Interviewer: What is the target?

Designer: The addiction module toxin RelE from the Parcubacteria group, or possibly one domain of it.

Interviewer: The target sequence is: MRKIFPTGTFCRDVKRIVRRKRDISALYEIIEYLRIGKDIRLTSRPHKLQGKYEGCWECHIESDWILVWEYEDGGIVLARTGSHADLFE

The starting antibody Fv, with each chain numbered sequentially, is: VH: EVQLVQSGAEVKKPGESLRISCKGSGYDFTRNYISWVRQMPGKGLEWMGRIYPKNSETNYSPSFQGHVTLSADKSISTAYLQWSSLKASDTAIYYCARAFRRLSELFLSWGQGTLVTVSS VL: DIQMTQSPSSLSASVGDRVTITCRASQSETDDLNWYQQKPGKAPKLLIYAIMFLQSGVPSRFSGRLSGTDFTLTISSLQPEDFATYYCQQGDNNLLTFGQGTKVEIK

The two are predicted to dock like this:
């Protein structure tokens, strides 16, 4: 079991997604998989990021909805979530 | 195991310079912030500032801007807190604390503290 | 700039008592808050992060909660080792602010 460390920015991102009426349960399901170490390679296409988010990973929750995280101390820092435009532009 | 080991207690006079240290081990020193926290006798905790050792980026609390200098030496995994001219009001315990790059307010590990006494 | 008002500043309680400490931000823009415990002569240690998450090794009698604008730390059944000073803490951009502390003393 990995510890989960949500950032303030991640929490604000979640509020935006809720305001846009997206189903937040899809996000929490993937976070739970990361927490327990369940393999998400086939369903969510995780990969490492470069540039602004160097050291982070991203995966796909749904179409145009990504989760960005980083591993620290064997735990997971939840950095961002939302559309590619919201996170990179 | 993550450890932050600080330099020993200091007794100084007003006007003297001082540099105290905080050595980190058991983690990637360059990828984590080191924050400094002051605790005056009988008082609470005050955040002074932080440094990101990889690039020496610093952020100071407005109350401490211009009064102290933060630095780091990556080659020996050590952060420093420095005064060019101590005042009696600098008498306090000073803690270093480690935080993640992307969660800089969360102080996961603390040094043991360094007592600095400044008196004539 | 965020000001943290912590109450009470001190309290006396008996072993077994339920203790509640409140921390209120002057601005409501942040949804995150950490709690630290400090015993005399020791460095602070992280107790609760992100409002309600317990740090490793922290007993389940500790809990954190946000209700409205009040962040609270609760100790459900006070133990002898819980007599200490408690600090809330949050950051706002590049500023980190601690509450003034709550000293919990034996009655």
């Amino acid at each position: 079991m990995r510890k989960i460390f949500p950032t303030g920015t991640f929490c604000r991102d979640v509020k935006r997604i809720v305001r846009r009426k997206r189903d937040i349960s899809a996000l929490y399901e993937i976070i739970e998989y990361l927490r327990i170490g369940k393999d998400i390679r086939l369903t969510s296409r995780p990969h490492k990021l470069q540039g602004k988010y160097e050291g982070c990973w991203e995966c796909h929750i749904e179409s145009d909805w990504i989760l960005v995280w980083e591993y620290e101390d064997g735990g997971i820092v939840l950095a961002r979530t939302g559309s590619h435009a919201d996170l990179f532009e | 195991e993550v450890q932050l080991v600080q330099s020993g207690a200091e007794v100084k006079k007003p006007g003297e310079s001082l540099r105290i240290s905080c050595k980190g081990s058991g983690y990637d020193f360059t990828r984590n912030y080191i924050s400094w926290v002051r605790q005056m006798p009988g008082k609470g905790l005050e955040w002074m500032g932080r440094i990101y050792p990889k690039n020496s980026e610093t952020n100071y609390s407005p109350s401490f801007q211009g009064h102290v200098t933060l630095s780091a030496d990556k080659s020996i995994s050590t952060a420093y807190l420095q005064w060019s001219s101590l005042k009696a009001s600098d008498t306090a315990i000073y803690y270093c604390a480690r935080a993640f790059r992307r969660l800089s307010e969360l102080f996961l590990s603390w040094g043991q503290g360094t007592l600095v006494t400044v008196s004539s | 700039d965020i000001q943290m008002t912590q109450s009470p500043s001190s309290l006396s309680a008996s072993v077994g008592d339920r203790v509640t400490i409140t921390c209120r931000a002057s601005q409501s823009e942040t949804d995150d808050l950490n709690w630290y415990q400090q015993k005399p002569g020791k460095a602070p240690k992280l107790l609760i992060y992100a409002i309600m998450f317990l740090q490793s090794g922290v007993p389940s009698r500790f809990s954190g909660r946000l209700s409205g604008t009040d962040f609270t730390l609760t100790i459900s059944s006070l133990q002898p080792e819980d007599f200490a000073t408690y600090y809330c803490q949050q950051g706002d951009n590049n500023l980190l602010t601690f509450g003034q502390g709550t000293k919990v003393e034996i009655k």

Where is the site?

Designer: It spans target strands carrying Phe5, Glu70, Glu72 and Val77, a helix bearing Cys11, Arg12 and Lys15, and nearby loops. All structures here, and all judgements of whether binding rises, falls or holds, are computed rather than measured.

Interviewer: The first candidate has tyrosine in place of heavy Arg102, which touches target Tyr53 and Cys56, hydrogen-bonds to Glu54's backbone and forms a salt bridge with Glu70. How is binding affected?

Designer: Its predicted favourability goes down. Tyrosine rests against Tyr53, Cys56 and Glu70 but loses both polar links, so positive charge probably matters here.

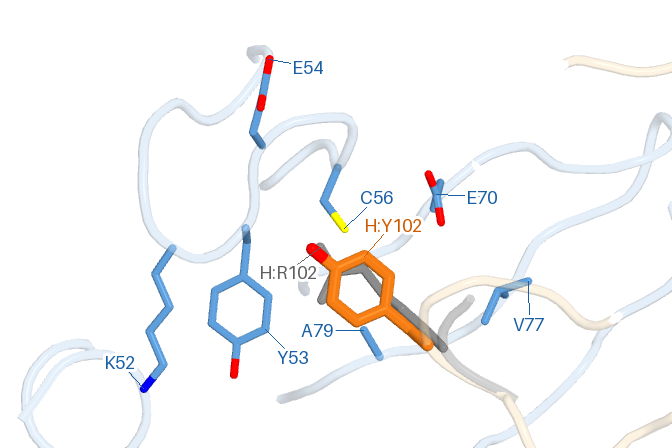
Tyrosine (orange) in place of heavy Arg102 (gray), near target Tyr53, Cys56 and Glu70 (blue). Each close-up shows one of several predicted models, with close polar atoms joined by dashes; the text follows the consensus of the predictions, so the two can differ.

Interviewer: Say we put asparagine in place of heavy Phe100, which lies against target Phe5, Glu72, Asp73 and Val77. Gain or loss?

Designer: A large predicted loss, with no reliable binding pose. A small polar group presumably cannot cover Phe5 and Val77 as the ring does.

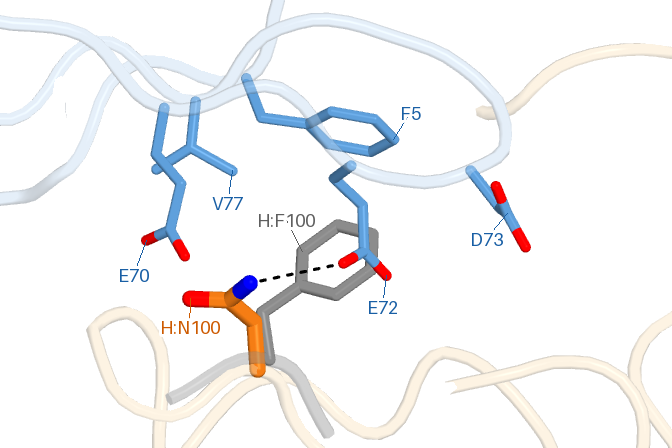
Asparagine in place of heavy Phe100, near target Phe5 and Val77.

Interviewer: Does tyrosine in place of light Asp31, which pairs with target Lys15, push affinity up or down?

Designer: Up, in the model, making this the baseline. Tyrosine settles against Cys11 and Arg12, and heavy Leu103 gains contact with Val77. Covering the helix apparently outweighs the lost salt bridge.

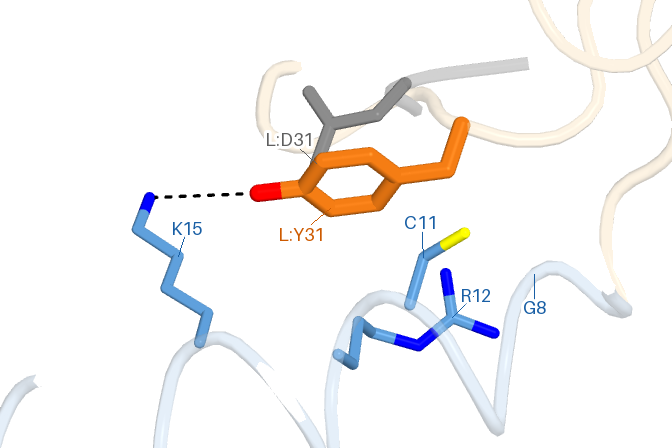
Tyrosine in place of light Asp31, near target Cys11, Arg12 and Lys15.

Interviewer: Next come tyrosine in place of heavy Arg31, glutamine in place of heavy Phe100 and valine in place of light Ala50. Arg31 currently pairs with target Glu54, Phe100 covers Phe5 and Val77, and Ala50 touches Pro6. Verdict?

Designer: Predicted to be highly detrimental, without a trustworthy pose. Losing Phe100 could suffice, though the replacements cannot be separated.

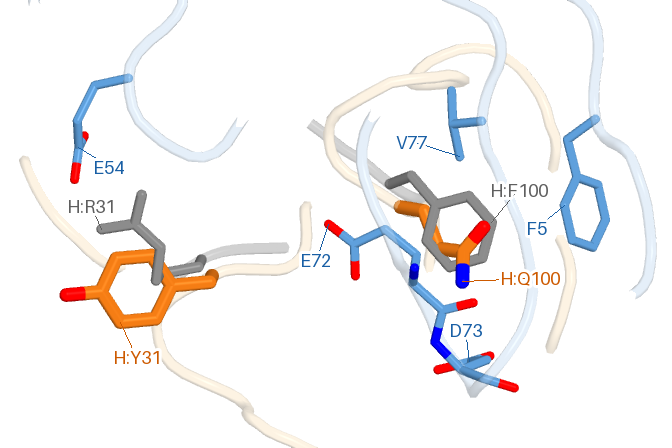
Glutamine in place of heavy Phe100 and tyrosine in place of heavy Arg31, overlaid on the baseline pose near target Phe5 and Glu54.

Interviewer: Consider glycine in place of heavy Glu105, serine in place of light Asp32 and threonine in place of light Met52. Only Asp32 has a steady contact, a hydrogen bond to target Gly8's backbone. How does binding respond?

Designer: Predicted favourability rises, and all three enter the baseline. Serine only grazes Gly8, the other two make no lasting contact, and heavy Arg31 pairs with Glu70. These contacts don't clearly explain the gain.

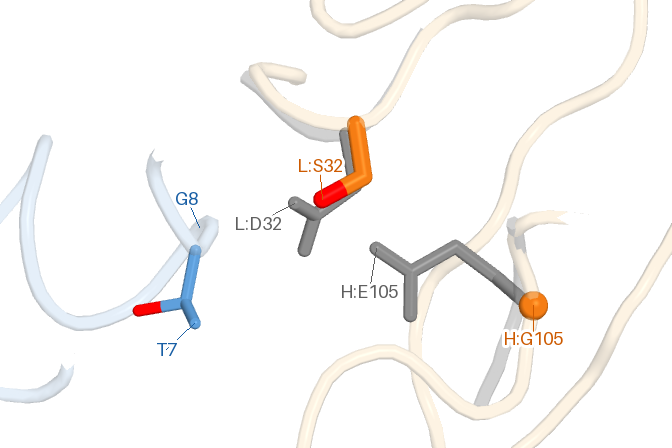
Serine in place of light Asp32 and glycine in place of heavy Glu105, near target Thr7 and Gly8.

Interviewer: Say we introduce histidine in place of heavy Asn32, proline in place of heavy Ser104 and glutamate in place of light Leu54. Asn32 brushes target Glu72; the others hold nothing steadily. Any change?

Designer: A predicted gain, so the baseline takes all three. Histidine hydrogen-bonds to Glu72, while the other two stay unengaged. Target Arg12 gains a backbone hydrogen bond from light Glu29 and a salt bridge with light Asp92. These links may help, but no single replacement earns the credit.

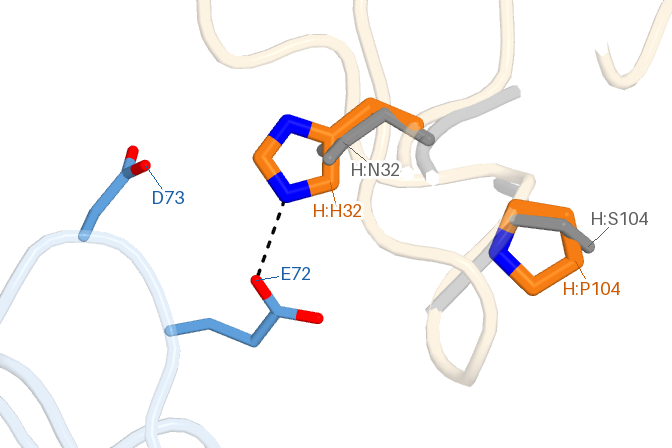
Histidine in place of heavy Asn32 and proline in place of heavy Ser104, near target Glu72 and Asp73.

Interviewer: Which way does affinity move with histidine in place of heavy Phe100, the ring over target Phe5 and Val77?

Designer: Sharply down, by prediction, and the pose becomes uncertain. Histidine is aromatic but probably too small and polar.

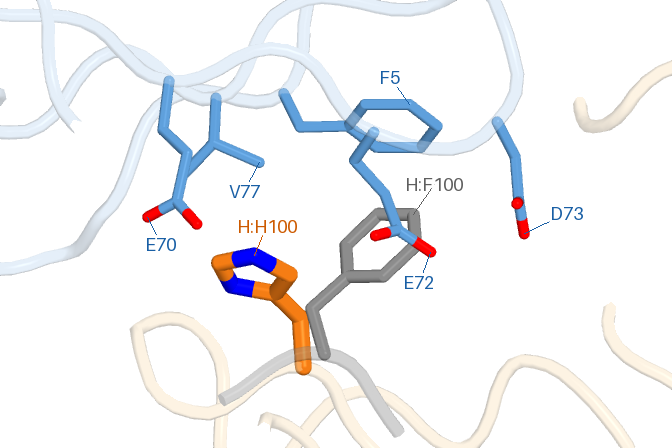
Histidine in place of heavy Phe100, near target Phe5 and Val77.

Interviewer: Take arginine in place of heavy His32, isoleucine in place of heavy Leu103 and asparagine in place of light Tyr31. His32 bonds to target Glu72; Leu103 touches Phe5, Thr7 and Val77; Tyr31 now covers Cys11, Arg12 and Lys15. Verdict?

Designer: Strongly detrimental in the model. Arginine pairs with Glu72 and Asp73, and isoleucine keeps leucine's contacts, but asparagine retains only Cys11. Light Glu29, Ser32 and Gln55 lose hydrogen bonds while light Glu54 gains one, suggesting a disturbed fit.

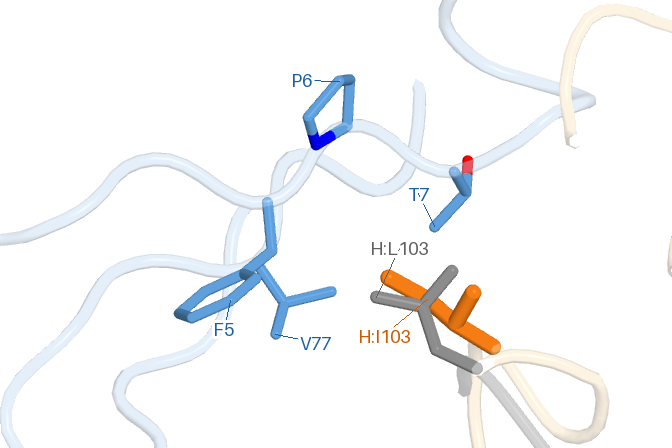
Isoleucine in place of heavy Leu103, near target Phe5, Thr7 and Val77.

Interviewer: Repeat isoleucine in place of heavy Leu103 and asparagine in place of light Tyr31, now with alanine in place of light Gln55, which hydrogen-bonds to target Lys3. What happens to binding?

Designer: Predicted favourability is about the same, and the baseline stays. Isoleucine and asparagine behave as before, and alanine scarcely reaches Lys3. That casts suspicion on heavy Arg32 in the previous candidate, though it isn't isolated.

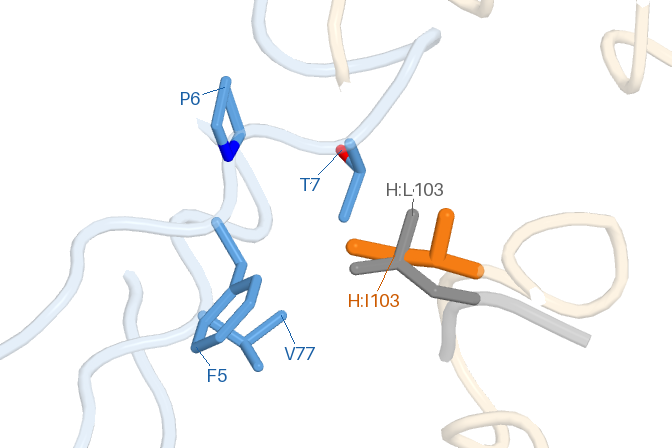
Isoleucine in place of heavy Leu103, beside target Phe5, Pro6 and Thr7.

Interviewer: Say the heavy chain gets glutamate in place of Arg31, tyrosine in place of Phe100 and isoleucine in place of Leu103. Arg31 pairs with target Glu70; the others cover Phe5 and Val77. Gain or loss?

Designer: A predicted loss. Tyrosine and isoleucine preserve the packing, and tyrosine adds a hydrogen bond to Asp73. Glutamate loses the salt bridge, so reversing charge beside an acidic patch is a plausible cause.

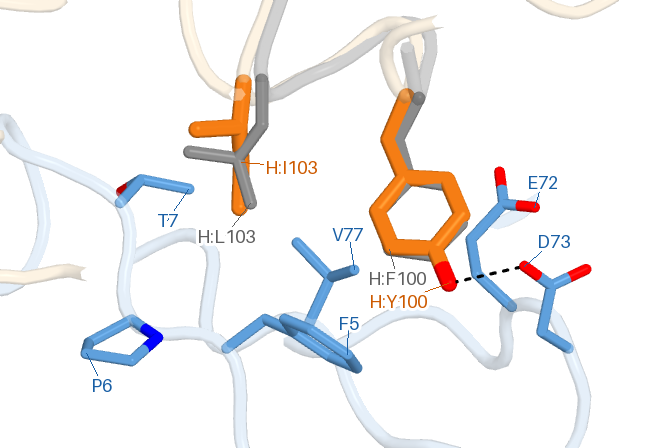
Tyrosine in place of heavy Phe100 and isoleucine in place of heavy Leu103, near target Phe5, Asp73 and Val77.

Interviewer: What about asparagine in place of both heavy His32 and heavy Arg102, with valine in place of light Tyr31? They engage target Glu72, Glu70 and the helix, respectively. Up or down?

Designer: Predicted affinity falls steeply. Asn32 hardly meets Glu72, Asn102 offers Glu70 only a hydrogen bond, and valine touches Gly8, Cys11 and Arg12. A looser hold on the acids probably contributes.

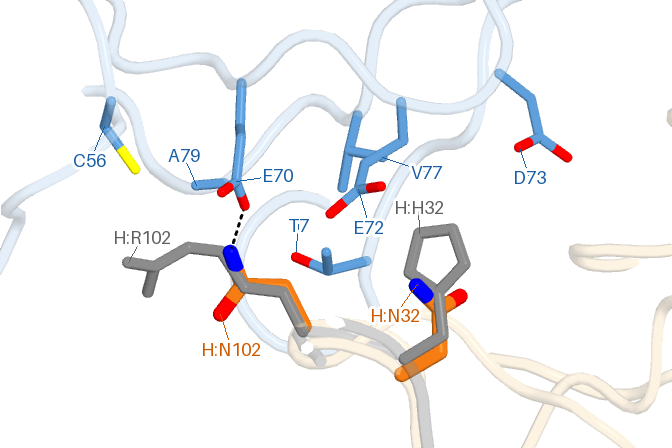
Asparagine in place of heavy Arg102 and heavy His32, near target Glu70 and Glu72.

Interviewer: Verdict on glutamate in place of light Asp92, which pairs with target Arg12?

Designer: Predicted neutral, so aspartate stays. The salt bridge survives, suggesting either length of acid serves.

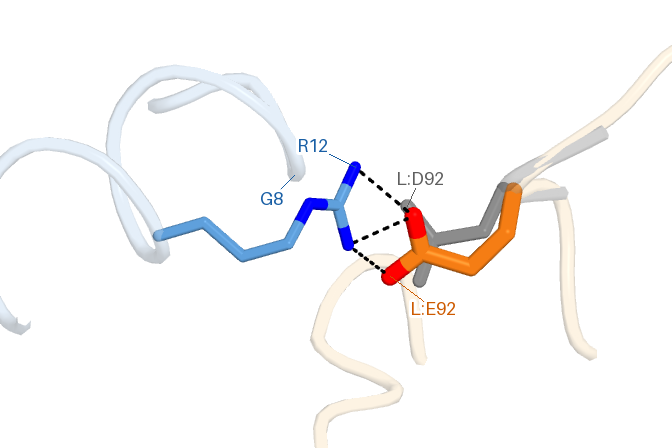
Glutamate in place of light Asp92, near target Arg12.

Interviewer: Combine arginine in place of heavy His32, asparagine in place of light Tyr31 and glutamate in place of light Gln55, at the contacts with target Glu72, the helix and Lys3. How is binding affected?

Designer: Predicted favourability drops greatly. Arginine pairs with Glu72 and Asp73, and glutamate with Lys3, while asparagine keeps only Cys11. Heavy Arg32 is again suspect, perhaps for its bulk; added salt bridges guarantee nothing.

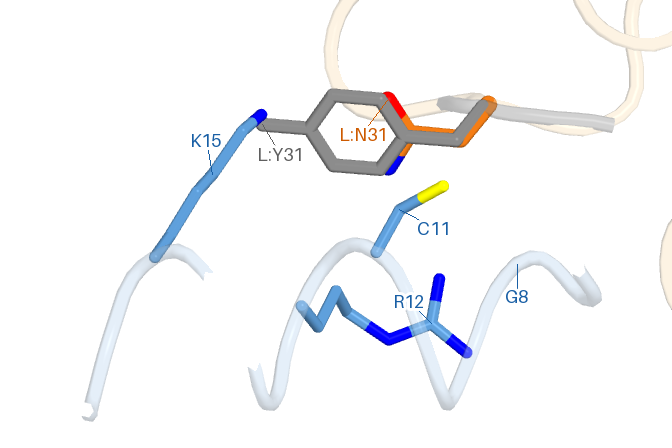
Asparagine in place of light Tyr31, near target Cys11, Arg12 and Lys15.

Interviewer: Say we use alanine in place of heavy Arg98, aspartate in place of light Glu29 and serine in place of light Tyr31. Arg98 pairs with target Asp73; the others contact Arg12. Any change?

Designer: A large predicted loss. Alanine and heavy Phe100 both lose Asp73, aspartate only skims Arg12, and serine touches Gly8 and Cys11. Both ends of the interface probably suffer.

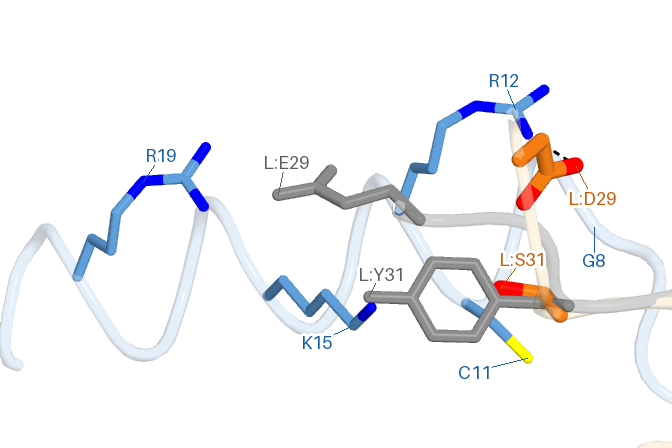
Serine in place of light Tyr31 and aspartate in place of light Glu29, near target Cys11 and Arg12.

Interviewer: Your opinion on leucine in place of heavy Phe100, proline in place of heavy Leu103 and histidine in place of light Tyr49? All three originals touch target Phe5.

Designer: Modelled affinity goes far down, and no dependable pose emerges. Disrupting the enclosure around Phe5 is the likely reason.

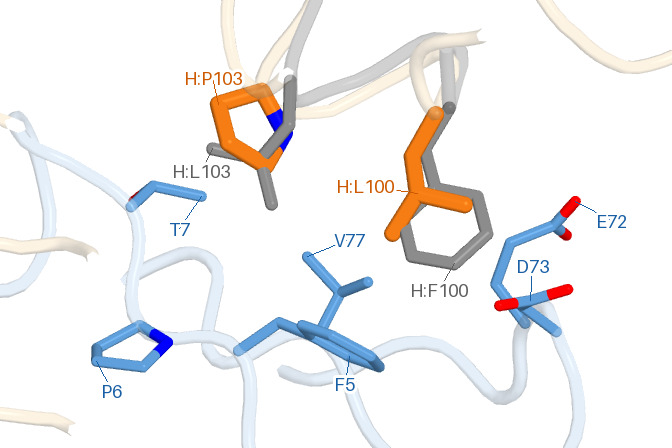
Leucine in place of heavy Phe100 and proline in place of heavy Leu103, near target Phe5 and Val77.

Interviewer: Take aspartate in place of heavy Arg31, phenylalanine in place of heavy Arg98 and tyrosine in place of light Phe53. The arginines pair with target Glu70 and Asp73; Phe53 touches Ile4 and Pro6. Verdict?

Designer: Predicted detrimental. Both salt bridges vanish, and tyrosine keeps only Pro6. The lost positive charges plausibly contribute.

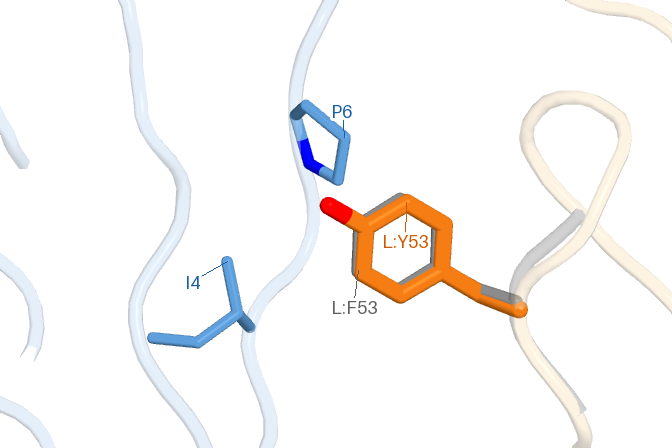
Tyrosine in place of light Phe53, near target Ile4 and Pro6.

Interviewer: How is binding affected by asparagine in place of light Ser56, which grazes target Lys3?

Designer: Predicted favourability is essentially unchanged, so serine stays. Asparagine hydrogen-bonds to Lys3, perhaps too peripherally to matter.

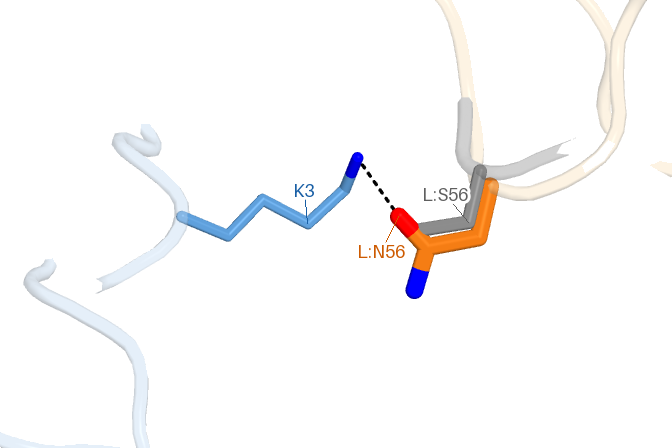
Asparagine in place of light Ser56, near target Lys3.

Interviewer: Which design comes out best?

Designer: The baseline with heavy His32, Pro104 and Gly105 and light Tyr31, Ser32, Thr52 and Glu54. Its modelled interface is confident, and it is predicted to bind far better than the start: VH: EVQLVQSGAEVKKPGESLRISCKGSGYDFTRHYISWVRQMPGKGLEWMGRIYPKNSETNYSPSFQGHVTLSADKSISTAYLQWSSLKASDTAIYYCARAFRRLPGLFLSWGQGTLVTVSS VL: DIQMTQSPSSLSASVGDRVTITCRASQSETYSLNWYQQKPGKAPKLLIYAITFEQSGVPSRFSGRLSGTDFTLTISSLQPEDFATYYCQQGDNNLLTFGQGTKVEIK

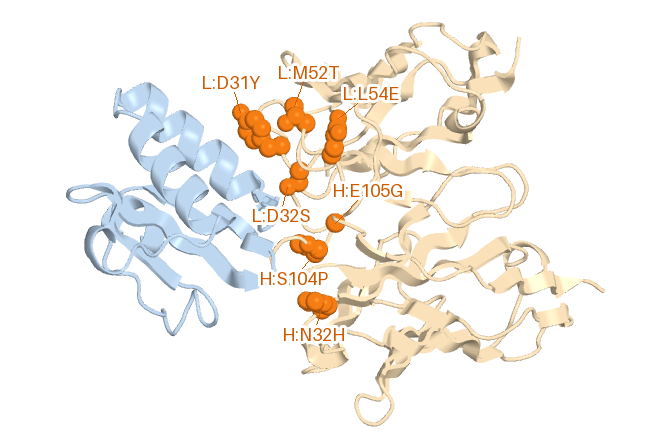
The final complex, with the target pale blue, the binder pale orange and changed side chains as orange spheres.

Interviewer: What does this target want from a binder?

Designer: The predictions favor a hydrophobic enclosure around target Phe5: phenylalanine at heavy 100, leucine or perhaps isoleucine at heavy 103, and the existing heavy Leu106 and light Tyr49. They favor arginines at heavy 31, 98 and 102 facing Glu70 and Asp73, with histidine at heavy 32 for Glu72. On the helix, tyrosine beats aspartate at light 31, though asparagine is tolerated in one combination, and either acid at light 92 suits Arg12. Extra bonds to Lys3 show no benefit. The predictions argue against smaller polar residues at heavy 100, removing those arginines and, less certainly, arginine at heavy 32.